# Helical minibinder variants against ribosomal protein bL9

The binder covered a surface of large ribosomal subunit protein bL9, from a Chloroflexota bacterium, where a loop rich in basic residues, a short strand and a tyrosine-bearing helix lie together.

Target sequence: MKVILKRDVKGLGREGDLKEVKGGYARNYLLTTGAAVVADKGAVANWERHRDQREERDRSARSDAEATAEKLRTLRLEVPVKAGERGRLFGAVTGHQISDLIQREGIELDRHALHLREPIKALGDYKIDVRIMPGVETTVSVSVVAET

Starting binder, 75 residues: SPGMDEEEIEREKRRLVRKYERRLRRKGKGITMDEKIELIEDAFAEAMEVFGDADIAFDVADDIIEIYQEIMRSR

Predicted complex (target, then binder):
Amino acid sequence: MKVILKRDVKGLGREGDLKEVKGGYARNYLLTTGAAVVADKGAVANWERHRDQREERDRSARSDAEATAEKLRTLRLEVPVKAGERGRLFGAVTGHQISDLIQREGIELDRHALHLREPIKALGDYKIDVRIMPGVETTVSVSVVAET
Amino acid sequence: SPGMDEEEIEREKRRLVRKYERRLRRKGKGITMDEKIELIEDAFAEAMEVFGDADIAFDVADDIIEIYQEIMRSR
Repeated sequence: MKVILKRDVKGLGREGDLKEVKGGYARNYLLTTGAAVVADKGAVANWERHRDQREERDRSARSDAEATAEKLRTLRLEVPVKAGERGRLFGAVTGHQISDLIQREGIELDRHALHLREPIKALGDYKIDVRIMPGVETTVSVSVVAET
Repeated sequence: SPGMDEEEIEREKRRLVRKYERRLRRKGKGITMDEKIELIEDAFAEAMEVFGDADIAFDVADDIIEIYQEIMRSR
């Protein structure tokens, strides 16, 4: 069946996209949660009329992601922490803490975009991978330093 | 994915379904609507990445939805 997405759906498409879908995923998830509506003749015609708006939205989203990547690439986060012997932390620096710091710098970033495999447990300099959207990836530099 | 035979496809489908089944069962009946949505959409998206075939991804998502419904029906 053909449906029009009412919101972004991972792996399927973006709000306003016309998609061919099937099975229980379509009937028991997309339609029942309101993530999509069945595309009748009038809905398809409306979809065609708004094609340029959708294309501009997609272009704008990529431009915004690239701007965010540039900001993150130049950002230098300094995280003062209490450390014990040999530069080991008494606790850890988590992805949530780093995400909060990025947000305080005025950069909007999905928490899941930041790929920290394990909490940071030692002083040092770290480059952390950030995947903002497909095809737009960068790193953020984090310096974990001793508090006084 | 181009080049996968039927046995490889079935093995990878079972792997993905088990991965997301474990996450569903860990949360149990305490799963929120937002968590359910995230799990189903993550499973579909990963199936699209692995297989490059929407029909297979719909099948994986259907299996995840069925497991969710089974959990919610259980005592």

All structures and binding outcomes described here were computed, not measured.

In the starting design, binder helix 2 lay against the target loop from Arg7 to Leu12 and reached the target's Tyr25 and Tyr29. Helix 3 covered the target from Val21 to Tyr25. Every mutation was made in the binder, and each design was compared with its parent sequence, the best design up to that point.

## Phe58Leu

Phe58, on helix 3, rested against the target's Val21, Lys22 and Tyr25. Leucine here ranked lower and was not kept. The complex could not be modelled reliably, so no contacts explain the result, but hydrophobic character alone appeared insufficient.

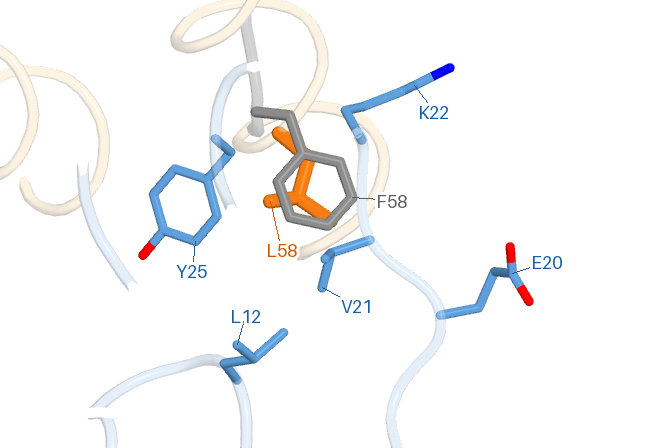
Phe58Leu is shown with the old side chain in gray, the new one in orange and target residues, including Val21, Lys22 and Tyr25, in blue. Only one of the repeated predictions is pictured each time, with dashes for its possible hydrogen bonds; a bond that most other predictions lack is treated as absent in the text.

## Phe58Gln

Glutamine replaced the same ring beside the target's Val21, Lys22 and Tyr25. The mutation was predicted to be neutral, and the parent sequence stayed. Gln58 retained all three contacts and hydrogen-bonded to the Lys22 backbone. That bond may have offset the loss of the ring and of some contacts elsewhere.

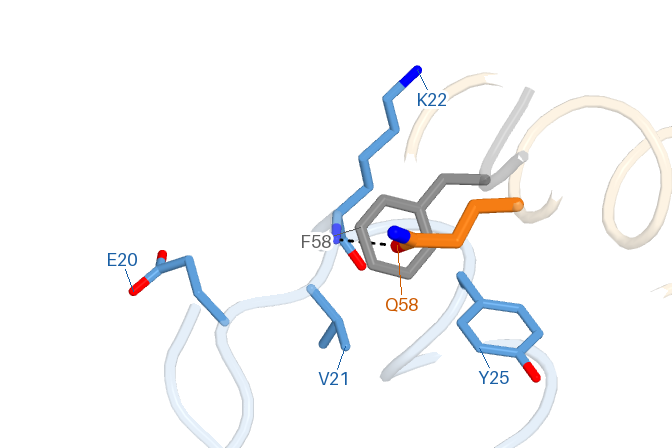
Phe58Gln is shown beside target Val21, Lys22 and Tyr25.

## Phe44Tyr + Ala45Glu

On helix 2, Phe44 touched the target's Gly11, Leu12 and Tyr25, and Ala45 touched its Lys10. The double mutant ranked far lower and was dropped. It had no dependable placement on the target. Burying polar groups against the loop may have been costly, though neither mutation was tested alone.

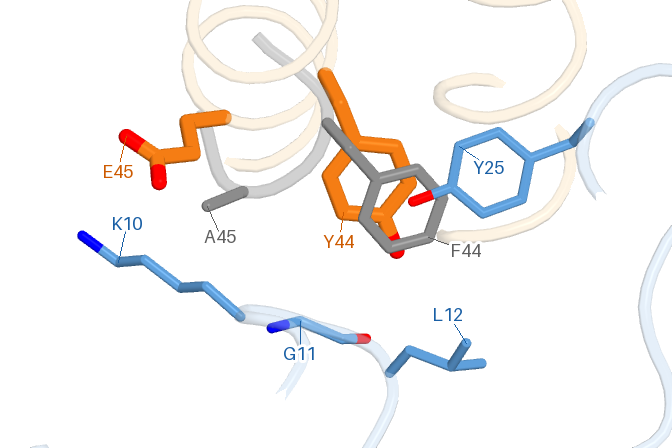
Phe44Tyr + Ala45Glu is shown with target Lys10, Gly11, Leu12 and Tyr25.

## Lys36Tyr

Lys36, on helix 2, had no consistent contact with the target. With tyrosine there, predicted affinity increased, and this design became the parent sequence. Tyr36 lay against the target's Tyr29, while binder Ile40 lost contact with target Tyr25. Pairing the two aromatic rings probably extended the buried surface at the edge of the interface.

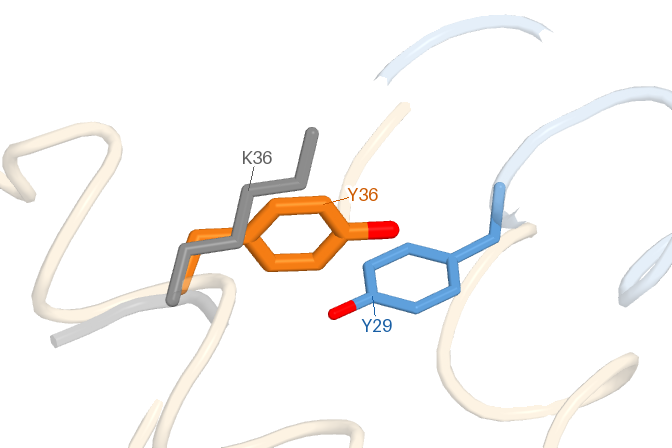
Lys36Tyr is shown next to target Tyr29.

## Glu41Gln

Glu41, on helix 2, formed a salt bridge with the target's Arg7, hydrogen-bonded to its Tyr29 and touched its Val9. Glutamine was predicted to be strongly deleterious and was not retained. No reliable complex emerged. Because glutamine keeps the size of glutamate but lacks its charge, the lost salt bridge was the likely cause.

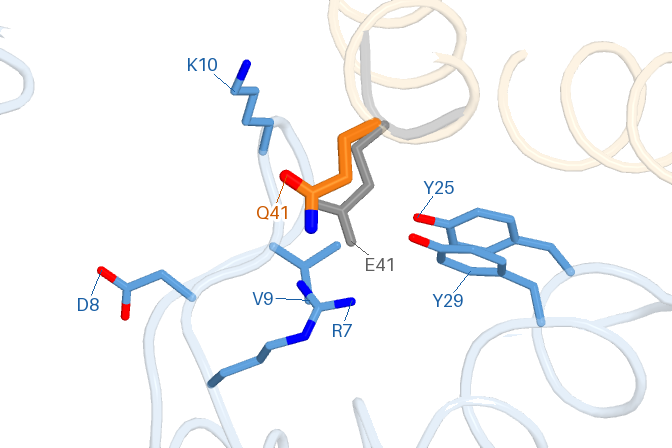
Glu41Gln is overlaid on the parent pose near target Arg7, Val9 and Tyr29.

## Phe44Val

Valine replaced the ring that spanned the target's Gly11, Leu12 and Tyr25. The design was expected to be a weaker binder, so Phe44 stayed. Val44 still met Gly11 and Tyr25 but not Leu12, and binder Ile65 gained contact with target Tyr29. Valine's short reach and its β-branching, which suits helices poorly, may both have mattered.

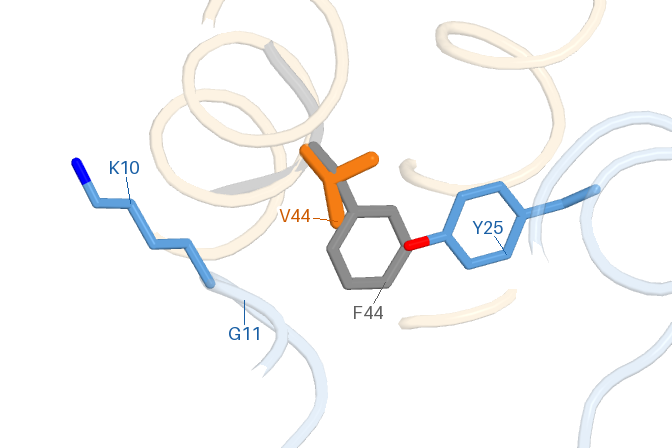
Phe44Val is shown near target Lys10, Gly11 and Tyr25, with the parent overlaid on the new pose.

## Phe44Met + Asp62Glu

Phe44 lay against the target's Gly11, Leu12 and Tyr25, while Asp62, on helix 3, hydrogen-bonded to the target backbone at Gly24 and Tyr25. Together the mutations were predicted to boost binding, and both were carried forward.

Met44 touched only Gly11, and Glu62 rested on Gly24 and Tyr25 without the earlier hydrogen bonds. Binder Ile37 gained contact with target Thr33, as did binder Ile65 with target Tyr29. The helices may have settled more favorably, but the gain could not be assigned to either mutation.

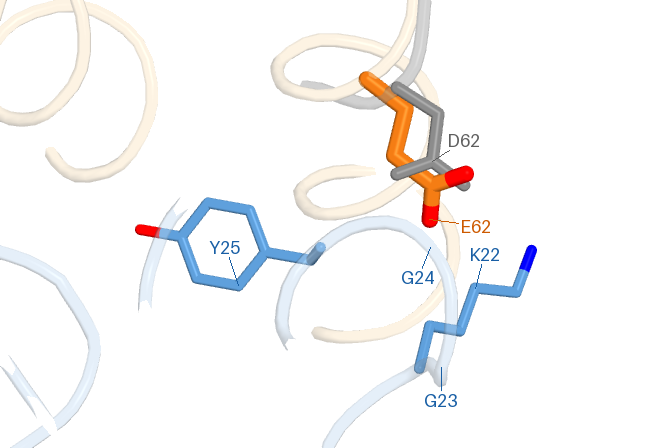
Asp62Glu is shown with target Lys22, Gly23, Gly24 and Tyr25.

## Ile37Ala

Ile37, on helix 2, now leaned on the target's Thr33. Trimming it to alanine decreased predicted affinity, and isoleucine was retained. Ala37 lost that contact, although its backbone hydrogen-bonded to target Tyr29 and binder Glu62 gained a bond to the target's Gly24 backbone. These bonds apparently did not make up for the missing nonpolar surface.

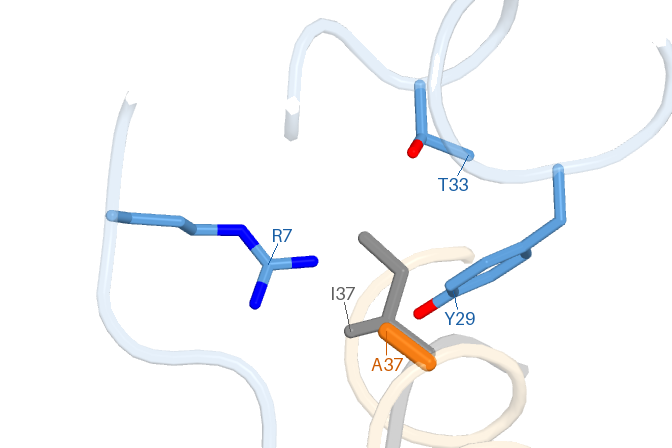
Ile37Ala is shown among target Arg7, Tyr29 and Thr33.

## Met44Lys + Asp59Phe

Met44 touched the target's Gly11, and Asp59, on helix 3, formed a salt bridge with its Lys22. This design ranked far below the parent sequence and was set aside. Its binding mode was unresolved. Adding a positive charge beside a basic loop and removing the acid paired with Lys22 could each have contributed.

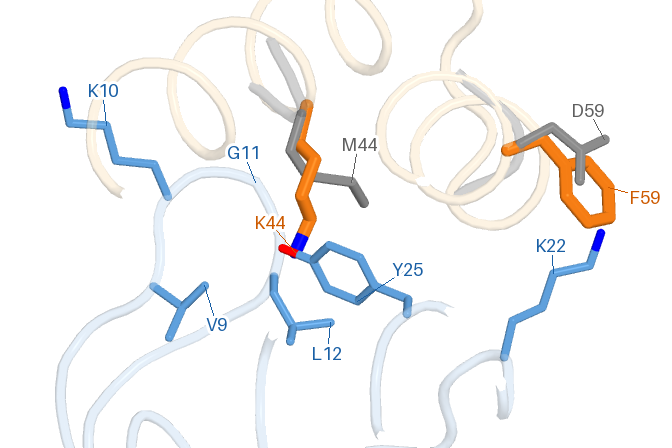
Met44Lys + Asp59Phe is overlaid on the parent pose near target Lys10, Gly11, Lys22 and Tyr25.

## Asp5Glu + Ile40Phe

Asp5 sat in a binder loop with no lasting target contact, whereas Ile40, on helix 2, met the target's Tyr29. The pair was predicted to diminish binding sharply and was not adopted. No trustworthy pose was obtained. Crowding of the target tyrosines by Phe40 seemed the likelier cause, though it was not isolated.

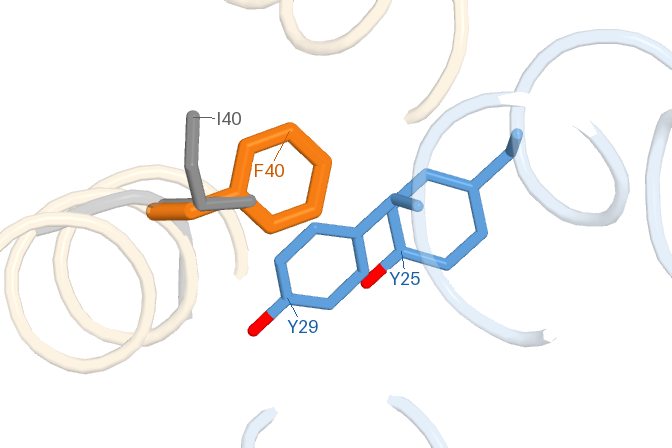
Ile40Phe is overlaid on the parent pose beside target Tyr25 and Tyr29.

## Ile37Trp

Tryptophan replaced the isoleucine that touched the target's Thr33. A much weaker binder was expected, and the parent sequence stood. The variant could not be placed with confidence. Taken with the alanine result, this suggested that position 37 suited a medium-sized side chain and had little room for an indole.

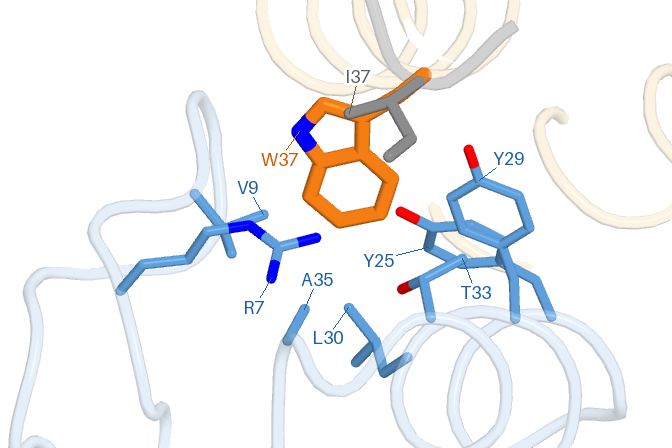
Ile37Trp is shown with target Arg7, Tyr29, Leu30 and Thr33.

## Asp59Leu + Glu62Lys

Asp59 paired with the target's Lys22, and Glu62 lay over its Gly24 and Tyr25. Predicted affinity decreased steeply, so both acids stayed. There was no reliable structure to inspect. Removing two negative charges and adding a positive one probably suited neither Lys22 nor the start of the target helix, where exposed backbone NH groups favor acids.

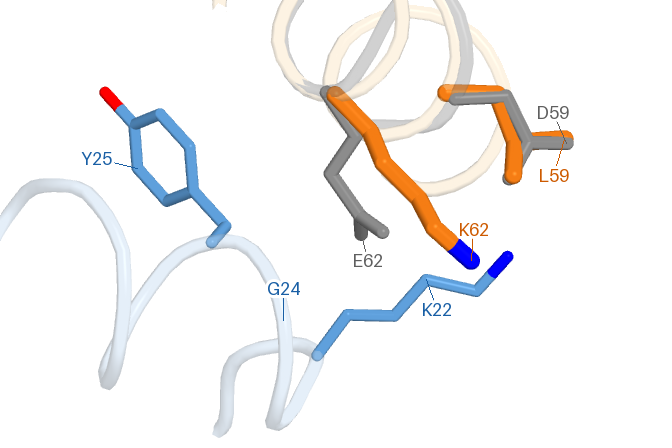
Asp59Leu + Glu62Lys is overlaid on the parent pose near target Lys22, Gly24 and Tyr25.

## Glu41Trp + Ala45Phe

Glu41 bonded to the target's Arg7 and Tyr29 and touched its Val9 and Lys10, while Ala45 also met Lys10. The two aromatic replacements were predicted to be highly deleterious and were discarded. Their contacts could not be established. Loss of the salt bridge and excess bulk against the loop were both plausible causes.

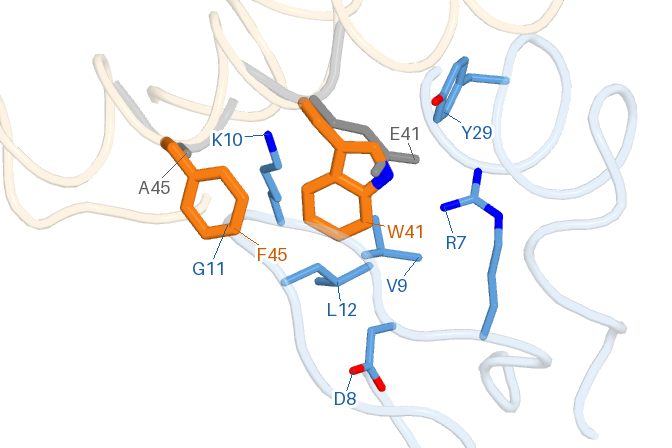
Glu41Trp + Ala45Phe is overlaid on the parent pose near target Arg7, Val9, Lys10 and Tyr29.

## Glu41Asp + Met44Phe

This design shortened the acid that engaged the target's Arg7 and Tyr29, and restored phenylalanine where Met44 touched only its Gly11. It ranked higher and became the parent sequence.

Asp41 kept the salt bridge and hydrogen bond while giving up contact with target Val9 and Lys10. Phe44 again spanned target Gly11, Leu12 and Tyr25. The binder's Ile37 backbone gained a hydrogen bond to Tyr29, and its Ile65 lost contact with Tyr25. Fuller packing with the charge preserved may explain the gain, although the two mutations were not separated.

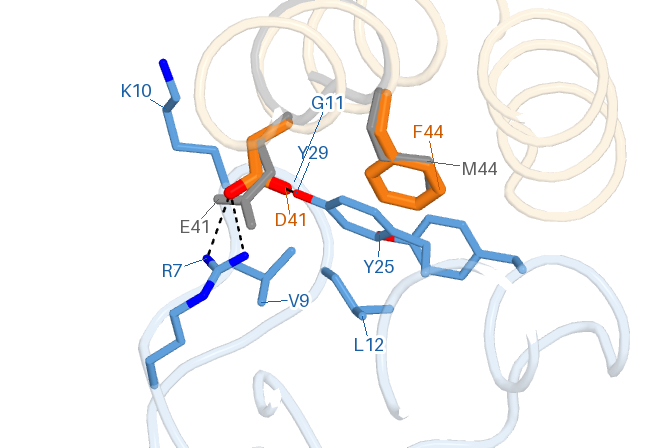
Glu41Asp + Met44Phe is shown with target Arg7, Gly11, Leu12, Tyr25 and Tyr29.

## Ile37Met + Phe58Asn

Ile37 touched the target's Thr33 and bonded through its backbone to target Tyr29. Phe58 covered the target's Leu12, Val21, Lys22 and Tyr25. The mutations were predicted to diminish binding greatly and were not kept.

Met37 preserved the old contacts and added packing against Tyr29, but Asn58 reached only Tyr25. The salt bridge from binder Asp59 to Lys22 also disappeared. These losses pointed toward position 58, where asparagine may be too short to do what glutamine did, without proving it responsible.

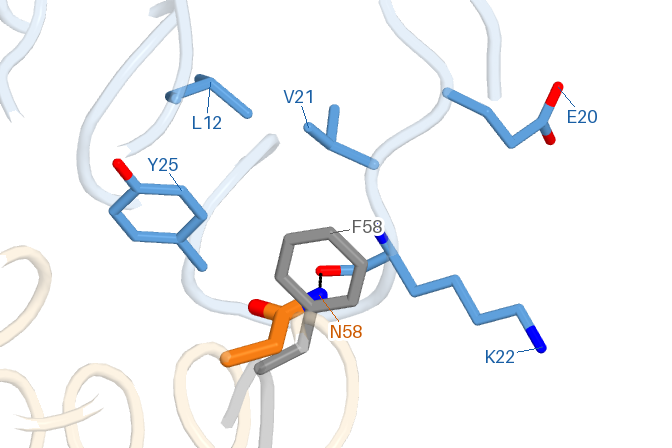
Phe58Asn is shown beside target Leu12, Val21, Lys22 and Tyr25.

## Ile40Met

Ile40 sat against the target's Tyr29. Methionine ranked about level with it, leaving the parent sequence unchanged. Met40 held the same contact, and among other shifts binder Glu62 gained a salt bridge to target Lys22. A flexible nonpolar chain of similar volume seemed to serve equally well.

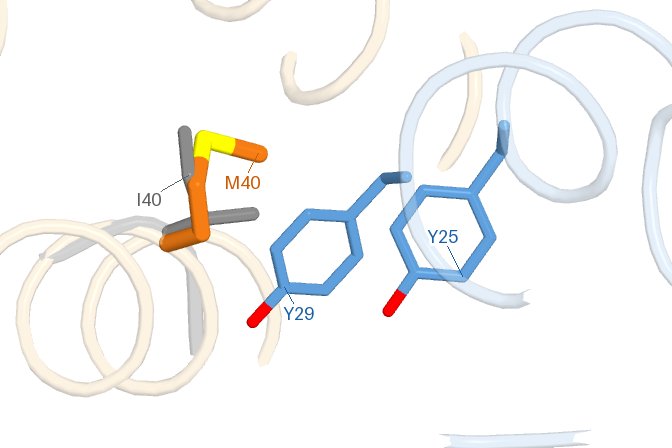
Ile40Met is shown with target Tyr25 and Tyr29.

## Phe44Leu

Leucine replaced the ring contacting the target's Gly11, Leu12 and Tyr25. Predicted affinity was essentially unchanged, and Phe44 stayed. Leu44 touched only Tyr25, so contacts did not explain why leucine was tolerated when valine, in an earlier parent sequence, was not. Greater length and a better fit to helical geometry may have helped.

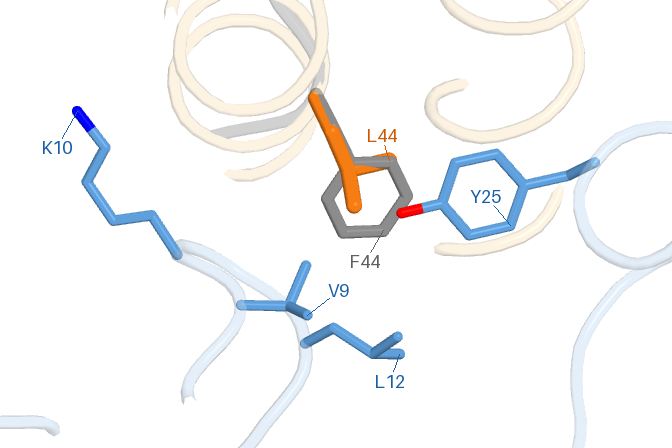
Phe44Leu is shown near target Leu12 and Tyr25, with the parent overlaid on the new pose.

## Phe44Ser + Phe58Ile

The two phenylalanines shared the target's Leu12 and Tyr25, with Phe44 also reaching its Gly11 and Phe58 its Val21 and Lys22. The design replacing both ranked far lower and was not carried forward. No convincing complex was modelled. The combined change probably removed too much of the central packing surface.

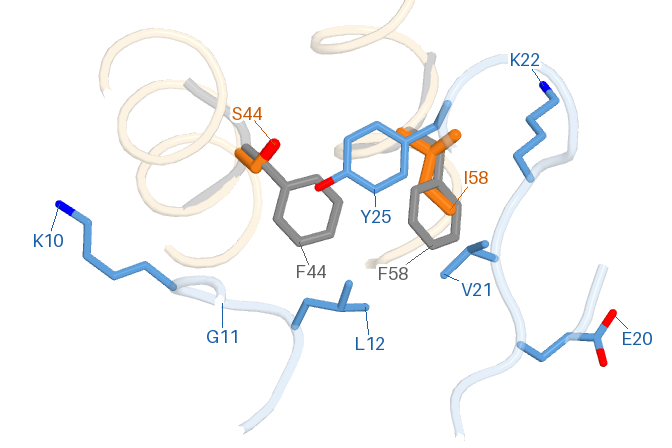
Phe44Ser + Phe58Ile is overlaid on the parent pose near target Gly11, Leu12, Val21, Lys22 and Tyr25.

## Gln69Thr

Gln69, on helix 3, only grazed the target's Asn28. Threonine was predicted to be neutral, and glutamine remained. Thr69 made no persistent target contact, consistent with a peripheral position that contributed little.

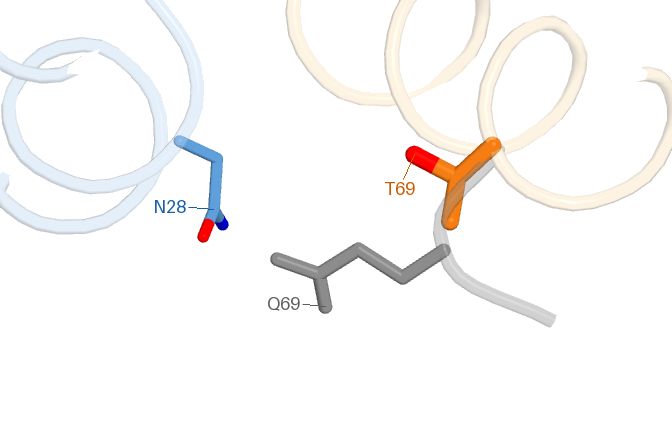
Gln69Thr is shown near target Asn28.

## Lys36Tyr + Glu41Asp + Asp62Glu

The best design overall came from the Glu41Asp + Met44Phe step. With position 44 back to phenylalanine, it differed from the start by Lys36Tyr + Glu41Asp + Asp62Glu. It ranked far higher than the starting design, and its interface was predicted with confidence.

Final sequence: SPGMDEEEIEREKRRLVRKYERRLRRKGKGITMDEYIELIDDAFAEAMEVFGDADIAFDVAEDIIEIYQEIMRSR

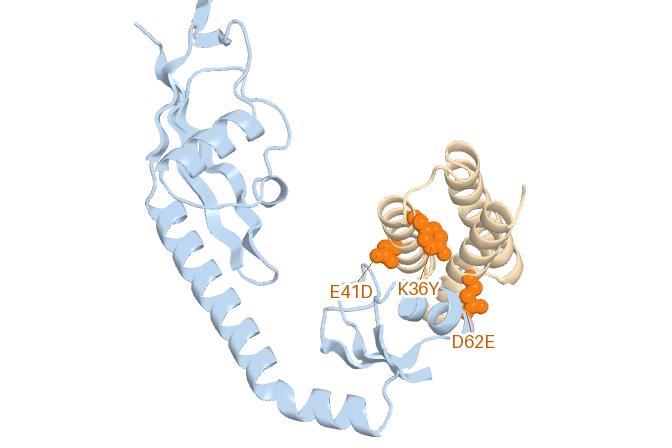
The final complex is shown with the target in pale blue, the binder in pale orange and the side chains of Lys36Tyr + Glu41Asp + Asp62Glu as orange spheres.

## What the predictions favored against this target

The predictions favored a nonpolar center over the target's Leu12 and Tyr25, carried by binder positions 44 and 58. Phenylalanine suited both. Position 44 also accepted leucine, and methionine alongside Asp62Glu, but valine ranked lower. Position 58 accepted glutamine but not leucine, suggesting that reach and shape mattered more than hydrophobicity alone.

Around that center, acids matched the target's basic residues. The clearest preference was for a carboxylate at binder position 41, facing target Arg7 and Tyr29. The best design also paired Asp42 with target Lys10 and Asp59 with target Lys22, and placed Glu62 at the start of the target helix, although none of these was tested alone.

Near the target's Tyr29 and Thr33, the predictions favored tyrosine at binder position 36, isoleucine at 37, and isoleucine or methionine at 40.

They argued against neutralizing position 41 and against very small or very large residues at 37. On the less certain evidence of paired mutations, they also disfavored phenylalanine at 40, polar residues at 44, larger residues in place of Ala45, asparagine or isoleucine at 58, and removal of the acids at 59 and 62.